The target is a DUF1840 domain-containing protein from the bacterium Saezia sanguinis; DUF marks a domain of unknown function. The binder is a designed minibinder of 83 residues. All structures and binding outcomes here are calculated; none is measured in a laboratory.

Target sequence: MTYTFKSQATGDLLMLTKPAQQILELVGKDPSKPGIIDVHEIAGAITALQKAIDAEKNRAKATPEANEAAQADMQEANIPISLEQRAWPFIEMLKAAQSAGKPVVWGV
Starting binder sequence: SFFEKILKKFLKESNEKIKLLFLLFLSYYRFFKKNGGKSEEFFLFFTALYYDFYEEFKDELSEKDKKIAKEIFLNFLKLFLLQ

In silico complex, binder last:
Amino acid sequence: MTYTFKSQATGDLLMLTKPAQQILELVGKDPSKPGIIDVHEIAGAITALQKAIDAEKNRAKATPEANEAAQADMQEANIPISLEQRAWPFIEMLKAAQSAGKPVVWGV
Amino acid sequence: SFFEKILKKFLKESNEKIKLLFLLFLSYYRFFKKNGGKSEEFFLFFTALYYDFYEEFKDELSEKDKKIAKEIFLNFLKLFLLQ
Repeated sequence: MTYTFKSQATGDLLMLTKPAQQILELVGKDPSKPGIIDVHEIAGAITALQKAIDAEKNRAKATPEANEAAQADMQEANIPISLEQRAWPFIEMLKAAQSAGKPVVWGV
Repeated sequence: SFFEKILKKFLKESNEKIKLLFLLFLSYYRFFKKNGGKSEEFFLFFTALYYDFYEEFKDELSEKDKKIAKEIFLNFLKLFLLQ
């Protein structure tokens, strides 16, 4: 199952359910319902995603020895994917929508 | 074209998840082409997309499907490397 994010500024962005839910929750939206990030909300949405990305990065930096041990264990289990990697295209969509004065919608 | 070759290769596939993977990669490829993107950003994101697809659907994929999914991923990566 996927989400389709739409904006007149870009084109449609198709996203897997789990990443889409994570991103929408971070921007303060309910992923279970159709929704909108209106033009006046876009700056806040970008800030919320950047803050979450920075918080993830700072957690790793704050405990280097613990982080190295966790990375070794995760290398054995599999490679972790960062929020920054997952969110990058959605952030680019938000930036383009902001510049064009257009909203981002989904579920429609 | 390149996309027609990929689609034709997988036309006999009955697994809806493989079709979904192809549409996902195509959607993001089109998005990167329209809105700009660098090879590093493309590589990192497509790796994330491939990982997330695999983790969500791995129990629904045969070994043949897993090979096809890897081929789709590698073919899209080659597309950007040849650009």

The site on the target joins a strand, Leu13 to Leu16, to a helix running from Gln85 through Trp88, Pro89 and Glu92 to Ala96. Thr2, Pro19 and Ile81 lie at its edges. It is largely greasy, with charges at Arg86 and Glu92. The binder meets it with two helices: helix 2 (near residues 20 to 35) covers the strand and part of the target's helix, and helix 3 (near 41 to 57) covers Ile81, Arg86 and Trp88. Each trial below changes the parent sequence, meaning the best design so far.

Problem: Trial 1 makes two swaps, Leu24 to Ile and Glu55 to Lys. In the binder's helix 2, Leu24 packs against target Leu14 and Leu16; Glu55, in helix 3, has no steady contact. What happens to predicted binding?

Solution: The variant ranks level with the parent sequence, which stays in place. Ile24 keeps both leucines and adds Thr2, while nearby Phe31 and Lys34 lose some contacts. Ile is as greasy as Leu, which probably explains why so little changes.

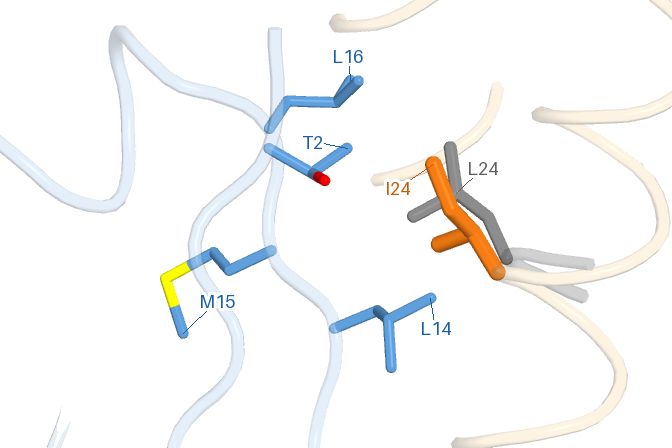
Leu24 to Ile, with the old side chain in gray, the new one in orange and target residues Thr2, Leu14, Met15 and Leu16 in blue. The close-ups each come from a single predicted structure, whose polar contacts are dashed; the text follows the consensus of the predictions, so the two can differ.

Problem: Trial 2 combines Leu23 to Arg, Ser27 to Thr, Phe31 to Ile and Leu44 to Gly. Leu23 only grazes target Leu14. Ser27 hydrogen-bonds to the backbone of Leu14, Phe31 spans Thr10, Leu13, Pro89, Glu92 and Met93, and Leu44 packs on Gln85, to which its own backbone also hydrogen-bonds. Does the set help?

Solution: By the score it is neither superior nor inferior, and the parent sequence stays. Ile31 now touches Trp88 instead of its old partners, Thr27 swaps its hydrogen bond for packing on Leu13, and Gly44 loses its hold on Gln85. Elsewhere, Arg30 gains contacts with Gly11 and Asp12. Gains and losses may simply offset each other.

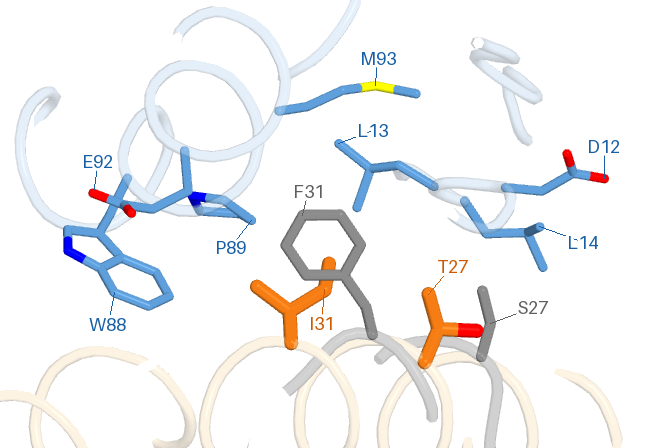
Phe31 to Ile and Ser27 to Thr, with target residues Asp12, Leu13, Leu14, Trp88, Pro89, Glu92 and Met93.

Problem: Trial 3 swaps Phe32 to Ile and Ala48 to Arg. Phe32, in helix 2, lies against target Trp88; Ala48, in helix 3, sits on Ile81. Is binding expected to gain or lose?

Solution: The pair is expected to hurt, and it is not kept. The model no longer places the binder reliably, so no new contacts can be read. A long, charged Arg is probably a poor match for greasy Ile81, though the loss of the aromatic Phe32 may matter as much.

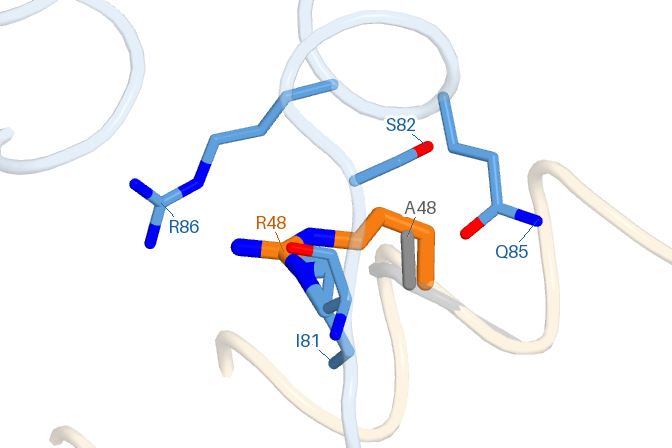
Ala48 to Arg, with target residues Ile81, Ser82, Gln85 and Arg86.

Problem: Trial 4 swaps Phe31 to Glu and Phe53 to Leu. In the parent sequence Phe31 still makes its broad contact with Thr10, Leu13, Pro89, Glu92 and Met93, while Phe53 only brushes Leu16. How does the variant fare?

Solution: It ranks far worse and is dropped, with no trustworthy placement of the binder. Glu31 would bring a negative charge to a spot beside the target's own negative Glu92, a likely source of trouble. The Phe53 swap is not tested separately.

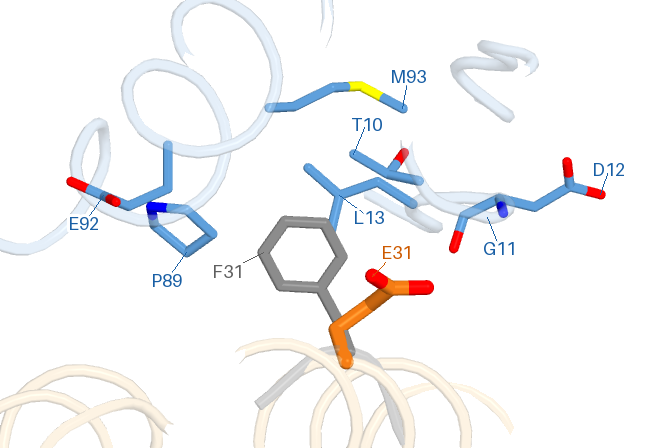
Phe31 to Glu, with the variant laid onto the earlier design's pose, near target residues Thr10, Gly11, Asp12, Leu13, Pro89, Glu92 and Met93.

Problem: Trial 5 makes four swaps: Ser27 to Arg, Lys34 to Ser, Glu41 to Ile and Tyr51 to Glu. Ser27 hydrogen-bonds to the backbone of Leu14, Lys34 does the same at Thr10 and packs there, Glu41 packs on Trp88, and Tyr51 packs on Ile81. Can the interface absorb all four?

Solution: The combination is predicted to impair binding severely, so the parent sequence stands. The binder's position becomes uncertain. Replacing aromatic Tyr51 with charged Glu against Ile81 is one plausible cause, but the four effects cannot be separated.

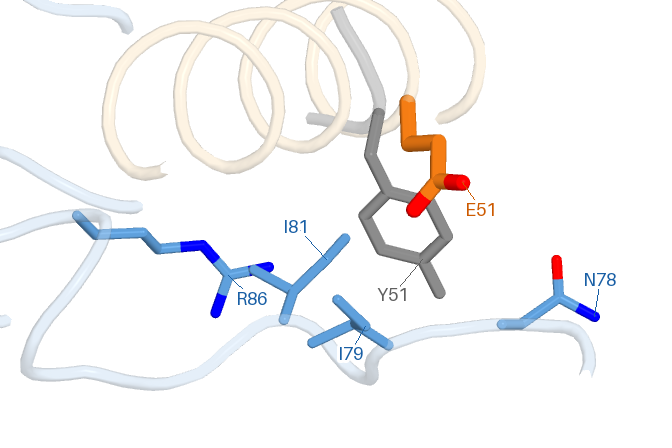
Tyr51 to Glu, with target residues Asn78, Ile79, Ile81 and Arg86.

Problem: Trial 6 swaps Phe45 to Met and Phe53 to Val, both in helix 3. Phe45 packs on target Arg86 and Pro89; Phe53 grazes Leu16. Is Met a fair stand-in for Phe here?

Solution: This variant ranks worse, and neither swap is carried forward. Met45 moves its contact to Trp88, and Val53 still only grazes Leu16. Tyr28 and Lys34 lose hydrogen bonds to the target's backbone, while Ser27 now bonds at Asp12 rather than Leu14 alone. These contacts do not clearly explain the drop.

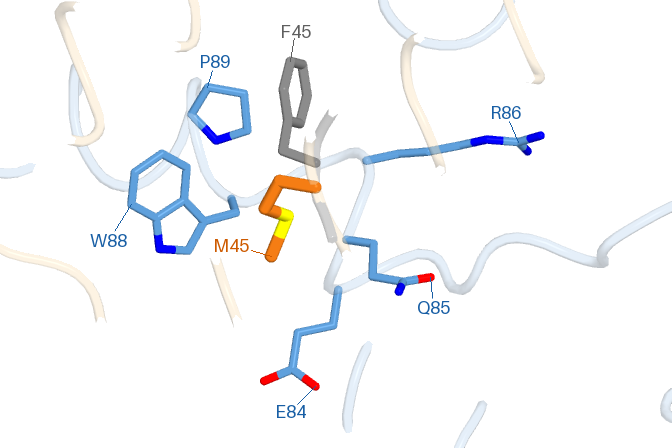
Phe45 to Met, with target residues Glu84, Gln85, Arg86, Trp88 and Pro89.

Problem: Trial 7 takes Leu23 to Arg and Phe31 to Ile, two swaps already seen in trial 2, now without those at 27 and 44. Leu23 grazes Leu14, and Phe31 has its wide set of contacts. Does the smaller set behave differently?

Solution: It is predicted to improve binding, and both swaps enter the parent sequence. Arg23 now packs on Leu14, and Ile31 keeps Thr10 and Leu13. Asn35 gains hydrogen bonds to Glu92, both side chain and backbone, which may repay the contacts lost by Phe31, Tyr28 and Lys34. Which swap matters more is unknown.

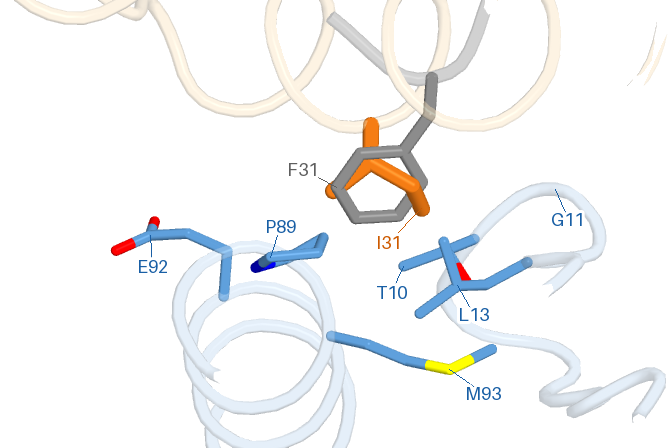
Phe31 to Ile, with target residues Thr10, Gly11, Leu13, Pro89, Glu92 and Met93.

Problem: Trial 8 swaps Phe32 to Asn and Phe57 to Ile. Phe32 packs on Trp88, and Phe57, far along helix 3, packs on target Met1. What follows?

Solution: By the score the variant is far inferior, and the parent sequence is unchanged. Asn32 only skims Trp88, and Ile57 has no steady contact. A small polar side chain is probably a weak partner for a large aromatic one, though position 57 changes too.

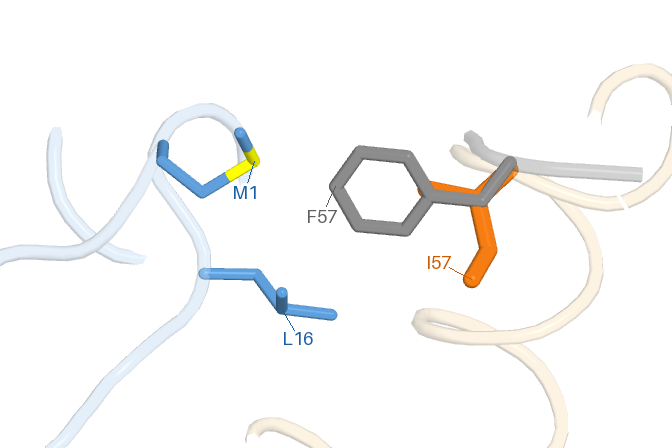
Phe57 to Ile, with target residues Met1 and Leu16.

Problem: Trial 9 swaps Leu20 to Glu and Lys34 to Arg in helix 2. Leu20 packs on target Thr2, and Lys34 on Thr10. Is either change tolerated?

Solution: Together they are expected to hurt badly, and they are discarded. The predicted complex is too uncertain to show new contacts. Since Lys34 to Arg keeps the charge, the greasy-to-charged change at 20 is the likelier culprit, but that remains a guess.

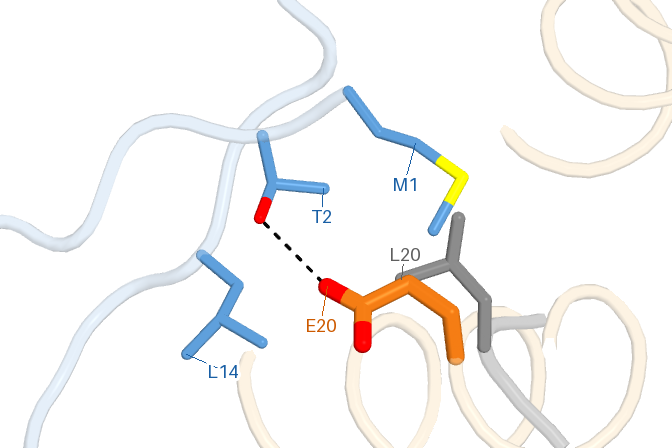
Leu20 to Glu, with target residues Met1, Thr2 and Leu14.

Problem: Trial 10 swaps Tyr28 to Phe, Tyr51 to Ile, Asp52 to Lys and Phe57 to Met. Tyr28 packs on Leu13 and Pro89, Tyr51 on Ile81, and Phe57 on Met1, while Asp52 forms a salt bridge with Arg86. Which way does the ranking move?

Solution: It falls a long way, and nothing is kept. The model finds no dependable arrangement. Lys52 would set positive charge against positive Arg86 where opposite charges had met, a likely contributor among the four swaps.

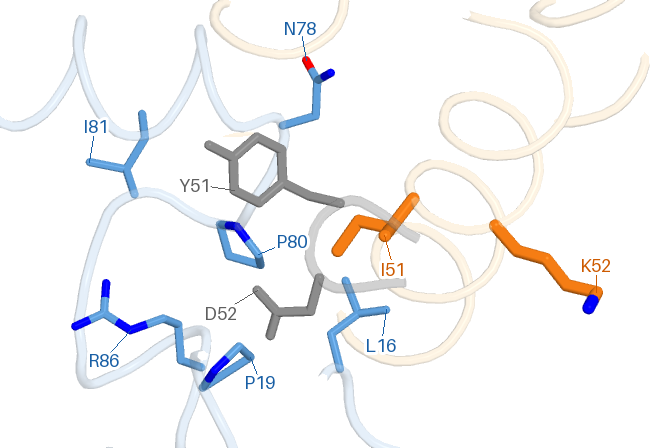
Tyr51 to Ile and Asp52 to Lys, with target residues Leu16, Pro19, Asn78, Pro80, Ile81 and Arg86.

Problem: Trial 11 swaps Asn35 to Asp and Ala48 to Thr. Asn35 hydrogen-bonds to the side chain and backbone of Glu92; Ala48 packs on Ile81 and Gln85. Does so modest a change in size matter?

Solution: The pair is predicted to diminish binding greatly, so the parent sequence remains. Asp35 now sits near Glu92 as a like charge, which probably repels it. Thr48 keeps Ile81 but loses Gln85, and its share of the damage is unclear.

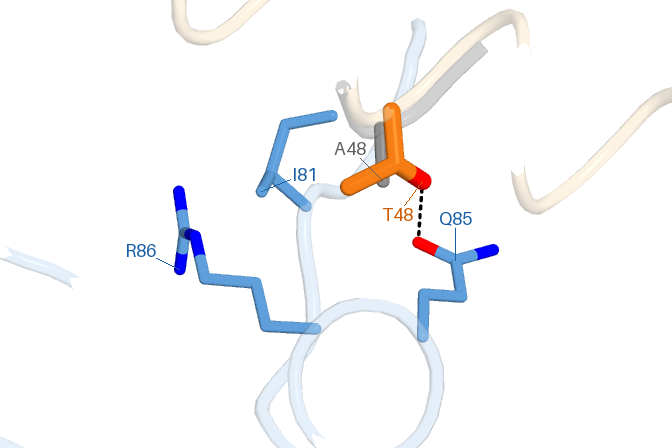
Ala48 to Thr, with target residues Ile81, Gln85 and Arg86.

Problem: Trial 12 swaps Tyr28 to Ile and Ala48 to Glu. Tyr28 covers Leu13 and Pro89; Ala48 touches Ile81 and Gln85. What is the effect?

Solution: The variant ranks far worse and goes no further. Its placement on the target is unreliable. Glu48 would put a charge beside greasy Ile81, a plausible reason, though Tyr28 also loses its aromatic ring.

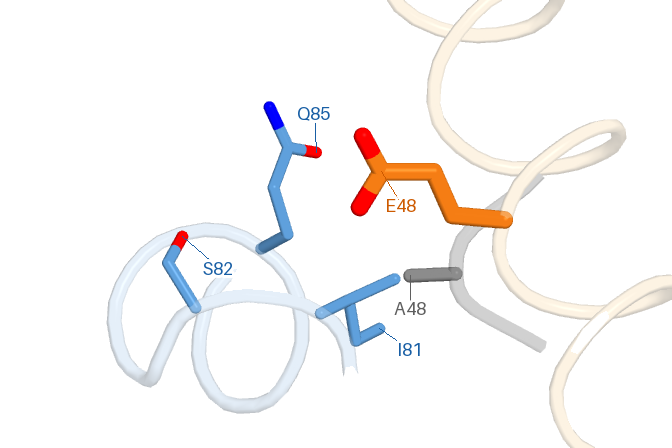
Ala48 to Glu, with target residues Ile81, Ser82 and Gln85.

Problem: Trial 13 swaps Phe45 to Thr and Asp52 to Leu. Phe45 now packs on Gln85 and Trp88, and Asp52 holds its salt bridge with Arg86. Can the design afford to give that up?

Solution: Yes: by the score this variant is superior, and both swaps join the parent sequence. Thr45 packs on Trp88 and Pro89, while Leu52 packs on Ile81 and Arg86. New packing on the greasy Ile81 may offset the lost charge pair, but the two swaps are not separated.

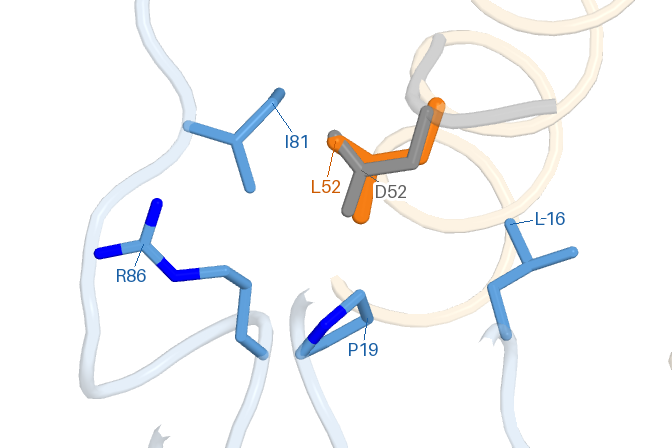
Asp52 to Leu, with target residues Leu16, Pro19, Ile81 and Arg86.

Problem: Trial 14 swaps Glu41 to Arg, Leu49 to Phe, Tyr51 to Lys and Leu52 to Phe. Glu41 packs on Trp88, Leu49 on Leu16, Tyr51 on Ile81, and Leu52 on Ile81 and Arg86. Do larger side chains help?

Solution: They are predicted to impair binding strongly, and the parent sequence holds. Yet Arg41 gains a salt bridge with Glu84, and Phe49 and Phe52 touch more residues than before; only Lys51 loosens its grip. The contacts therefore do not account for the size of the fall.

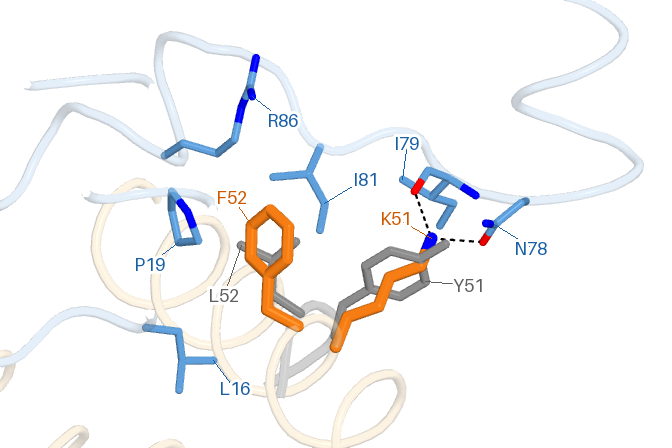
Leu52 to Phe and Tyr51 to Lys, with target residues Leu16, Pro19, Asn78, Ile79, Ile81 and Arg86.

Problem: Trial 15 swaps Glu16 to Pro and Thr47 to Glu. Neither old residue has a steady contact with the target. Is there anything to gain or lose?

Solution: Predicted binding is essentially unchanged, so the parent sequence is kept. Pro16 still touches nothing, and Glu47 just reaches Gln85. Positions off the interface probably have little direct say in binding.

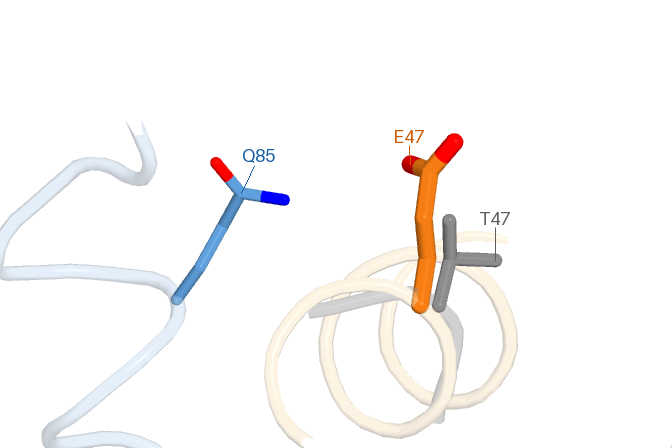
Thr47 to Glu, with target residue Gln85.

Problem: Trial 16 swaps Leu24 to Asp, Tyr28 to Thr, Thr45 to Asn and Ala48 to Ile. Leu24 packs on Leu14, Met15 and Leu16, Tyr28 on Leu13 and Pro89, Thr45 on Trp88 and Pro89, and Ala48 on Ile81 and Gln85. How does the group rank?

Solution: Far worse than the parent sequence, which it does not replace. The binder no longer settles convincingly in the model. Asp24 would place a charge among greasy strand residues, a likely problem, though three other contacts change at once.

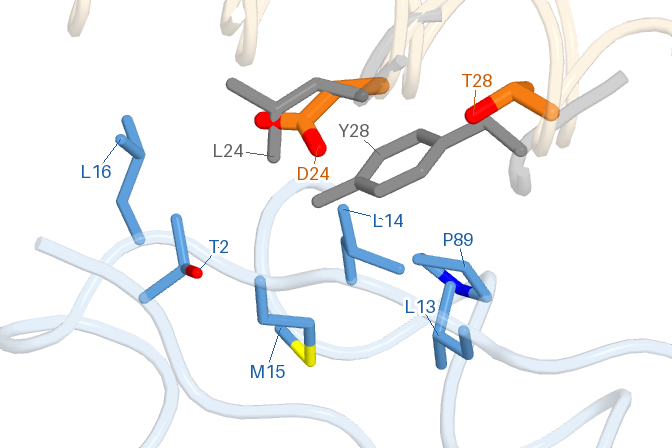
Leu24 to Asp and Tyr28 to Thr, with the variant laid onto the earlier design's pose, near target residues Thr2, Leu13, Leu14, Met15, Leu16 and Pro89.

Problem: Trial 17 swaps Glu41 to Leu, Tyr51 to Ile, Leu52 to Ala and Glu56 to Ser. Glu41 packs on Trp88, Tyr51 on Ile81, and Leu52 on Ile81 and Arg86; Glu56 barely reaches Leu16. Does a greasier, smaller set suit helix 3?

Solution: It is expected to hurt, and the parent sequence stays. Leu41 and Ile51 keep their partners, but Ala52 only skims Leu16 and Ile81, and Ser56 touches nothing steadily. The shorter side chain at 52 may be part of the cause.

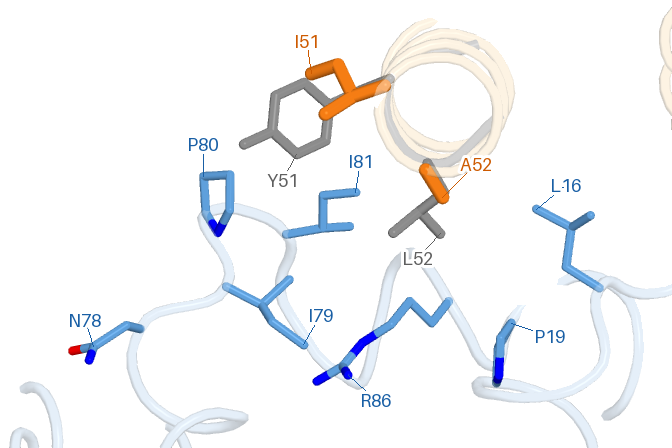
Tyr51 to Ile and Leu52 to Ala, with target residues Leu16, Pro19, Asn78, Ile79, Pro80, Ile81 and Arg86.

Problem: Trial 18 swaps Gly37 to Ser, Thr45 to Ala, Phe46 to Ala and Leu52 to Asp. Gly37, in the loop between the helices, and Phe46 have no steady contact. Thr45 packs on Trp88 and Pro89, and Leu52 on Ile81 and Arg86. What does this mixture do?

Solution: It is predicted to boost binding, and all four swaps are adopted. Ser37 hydrogen-bonds to Glu92, Asp52 restores the salt bridge with Arg86, and Ala45 keeps Trp88. Opposite charges at 52 and 86 probably help, though no single swap can claim the gain.

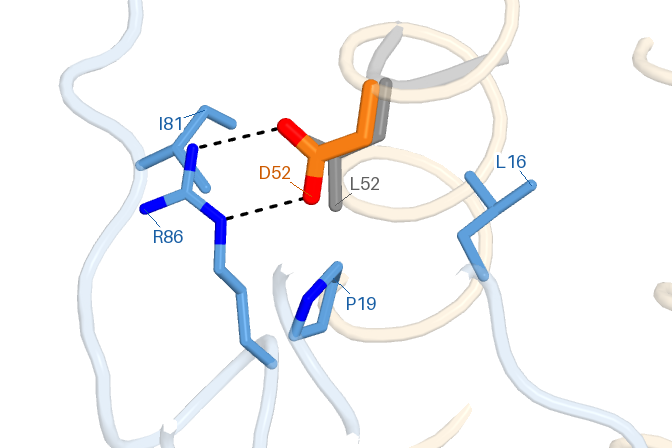
Leu52 to Asp, with target residues Leu16, Pro19, Ile81 and Arg86.

The variant from trial 18 is the best overall and ranks far better than the starting design. It differs from the start by Leu23 to Arg, Phe31 to Ile, Gly37 to Ser, Phe45 to Ala and Phe46 to Ala; position 52 is Asp again.

Final binder sequence: SFFEKILKKFLKESNEKIKLLFRLFLSYYRIFKKNGSKSEEFFLAATALYYDFYEEFKDELSEKDKKIAKEIFLNFLKLFLLQ

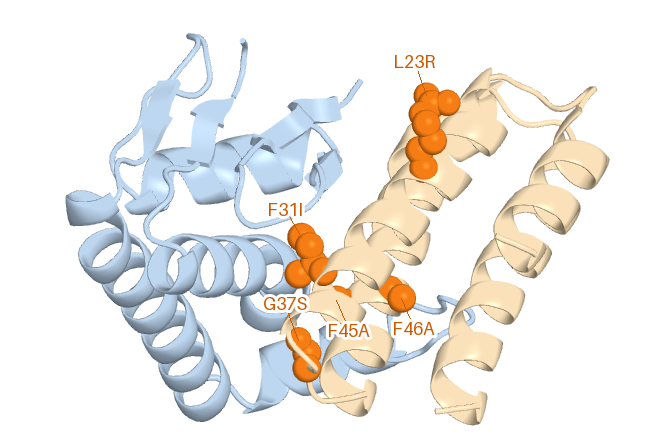
The whole final complex, with the target in pale blue, the binder in pale orange and the side chains that differ from the start as orange spheres.

What does this target want from a binder? Along helix 2, the predictions favor greasy side chains at 20 and 24, facing Thr2 and the strand from Leu14 to Leu16. Leu and Ile seem interchangeable at 24, while acidic swaps at 20 and 24 appear only in variants that fall far. Tyr28 over Leu13 and Pro89, and Phe32 against Trp88, are best left alone: every variant that changes them ranks lower, always alongside other swaps. Position 31 accepts Ile, whereas Glu there goes with a large loss.

Near Glu92, the predictions favor neutral polar groups, Asn35 and Ser37, and caution against adding negative charge. In helix 3, a small residue suits 45, where Thr and Ala both appear in better-ranked variants, and Ala48 is the safest choice by Ile81 and Gln85. Tyr51 also looks worth keeping over Ile81. At 52, facing Arg86, both Asp and Leu occur in improved designs, so the salt bridge seems useful but not essential; Lys, Phe and Ala occur only in poorer ones. Because most of these swaps are tested in groups, the lessons are leanings to check one at a time.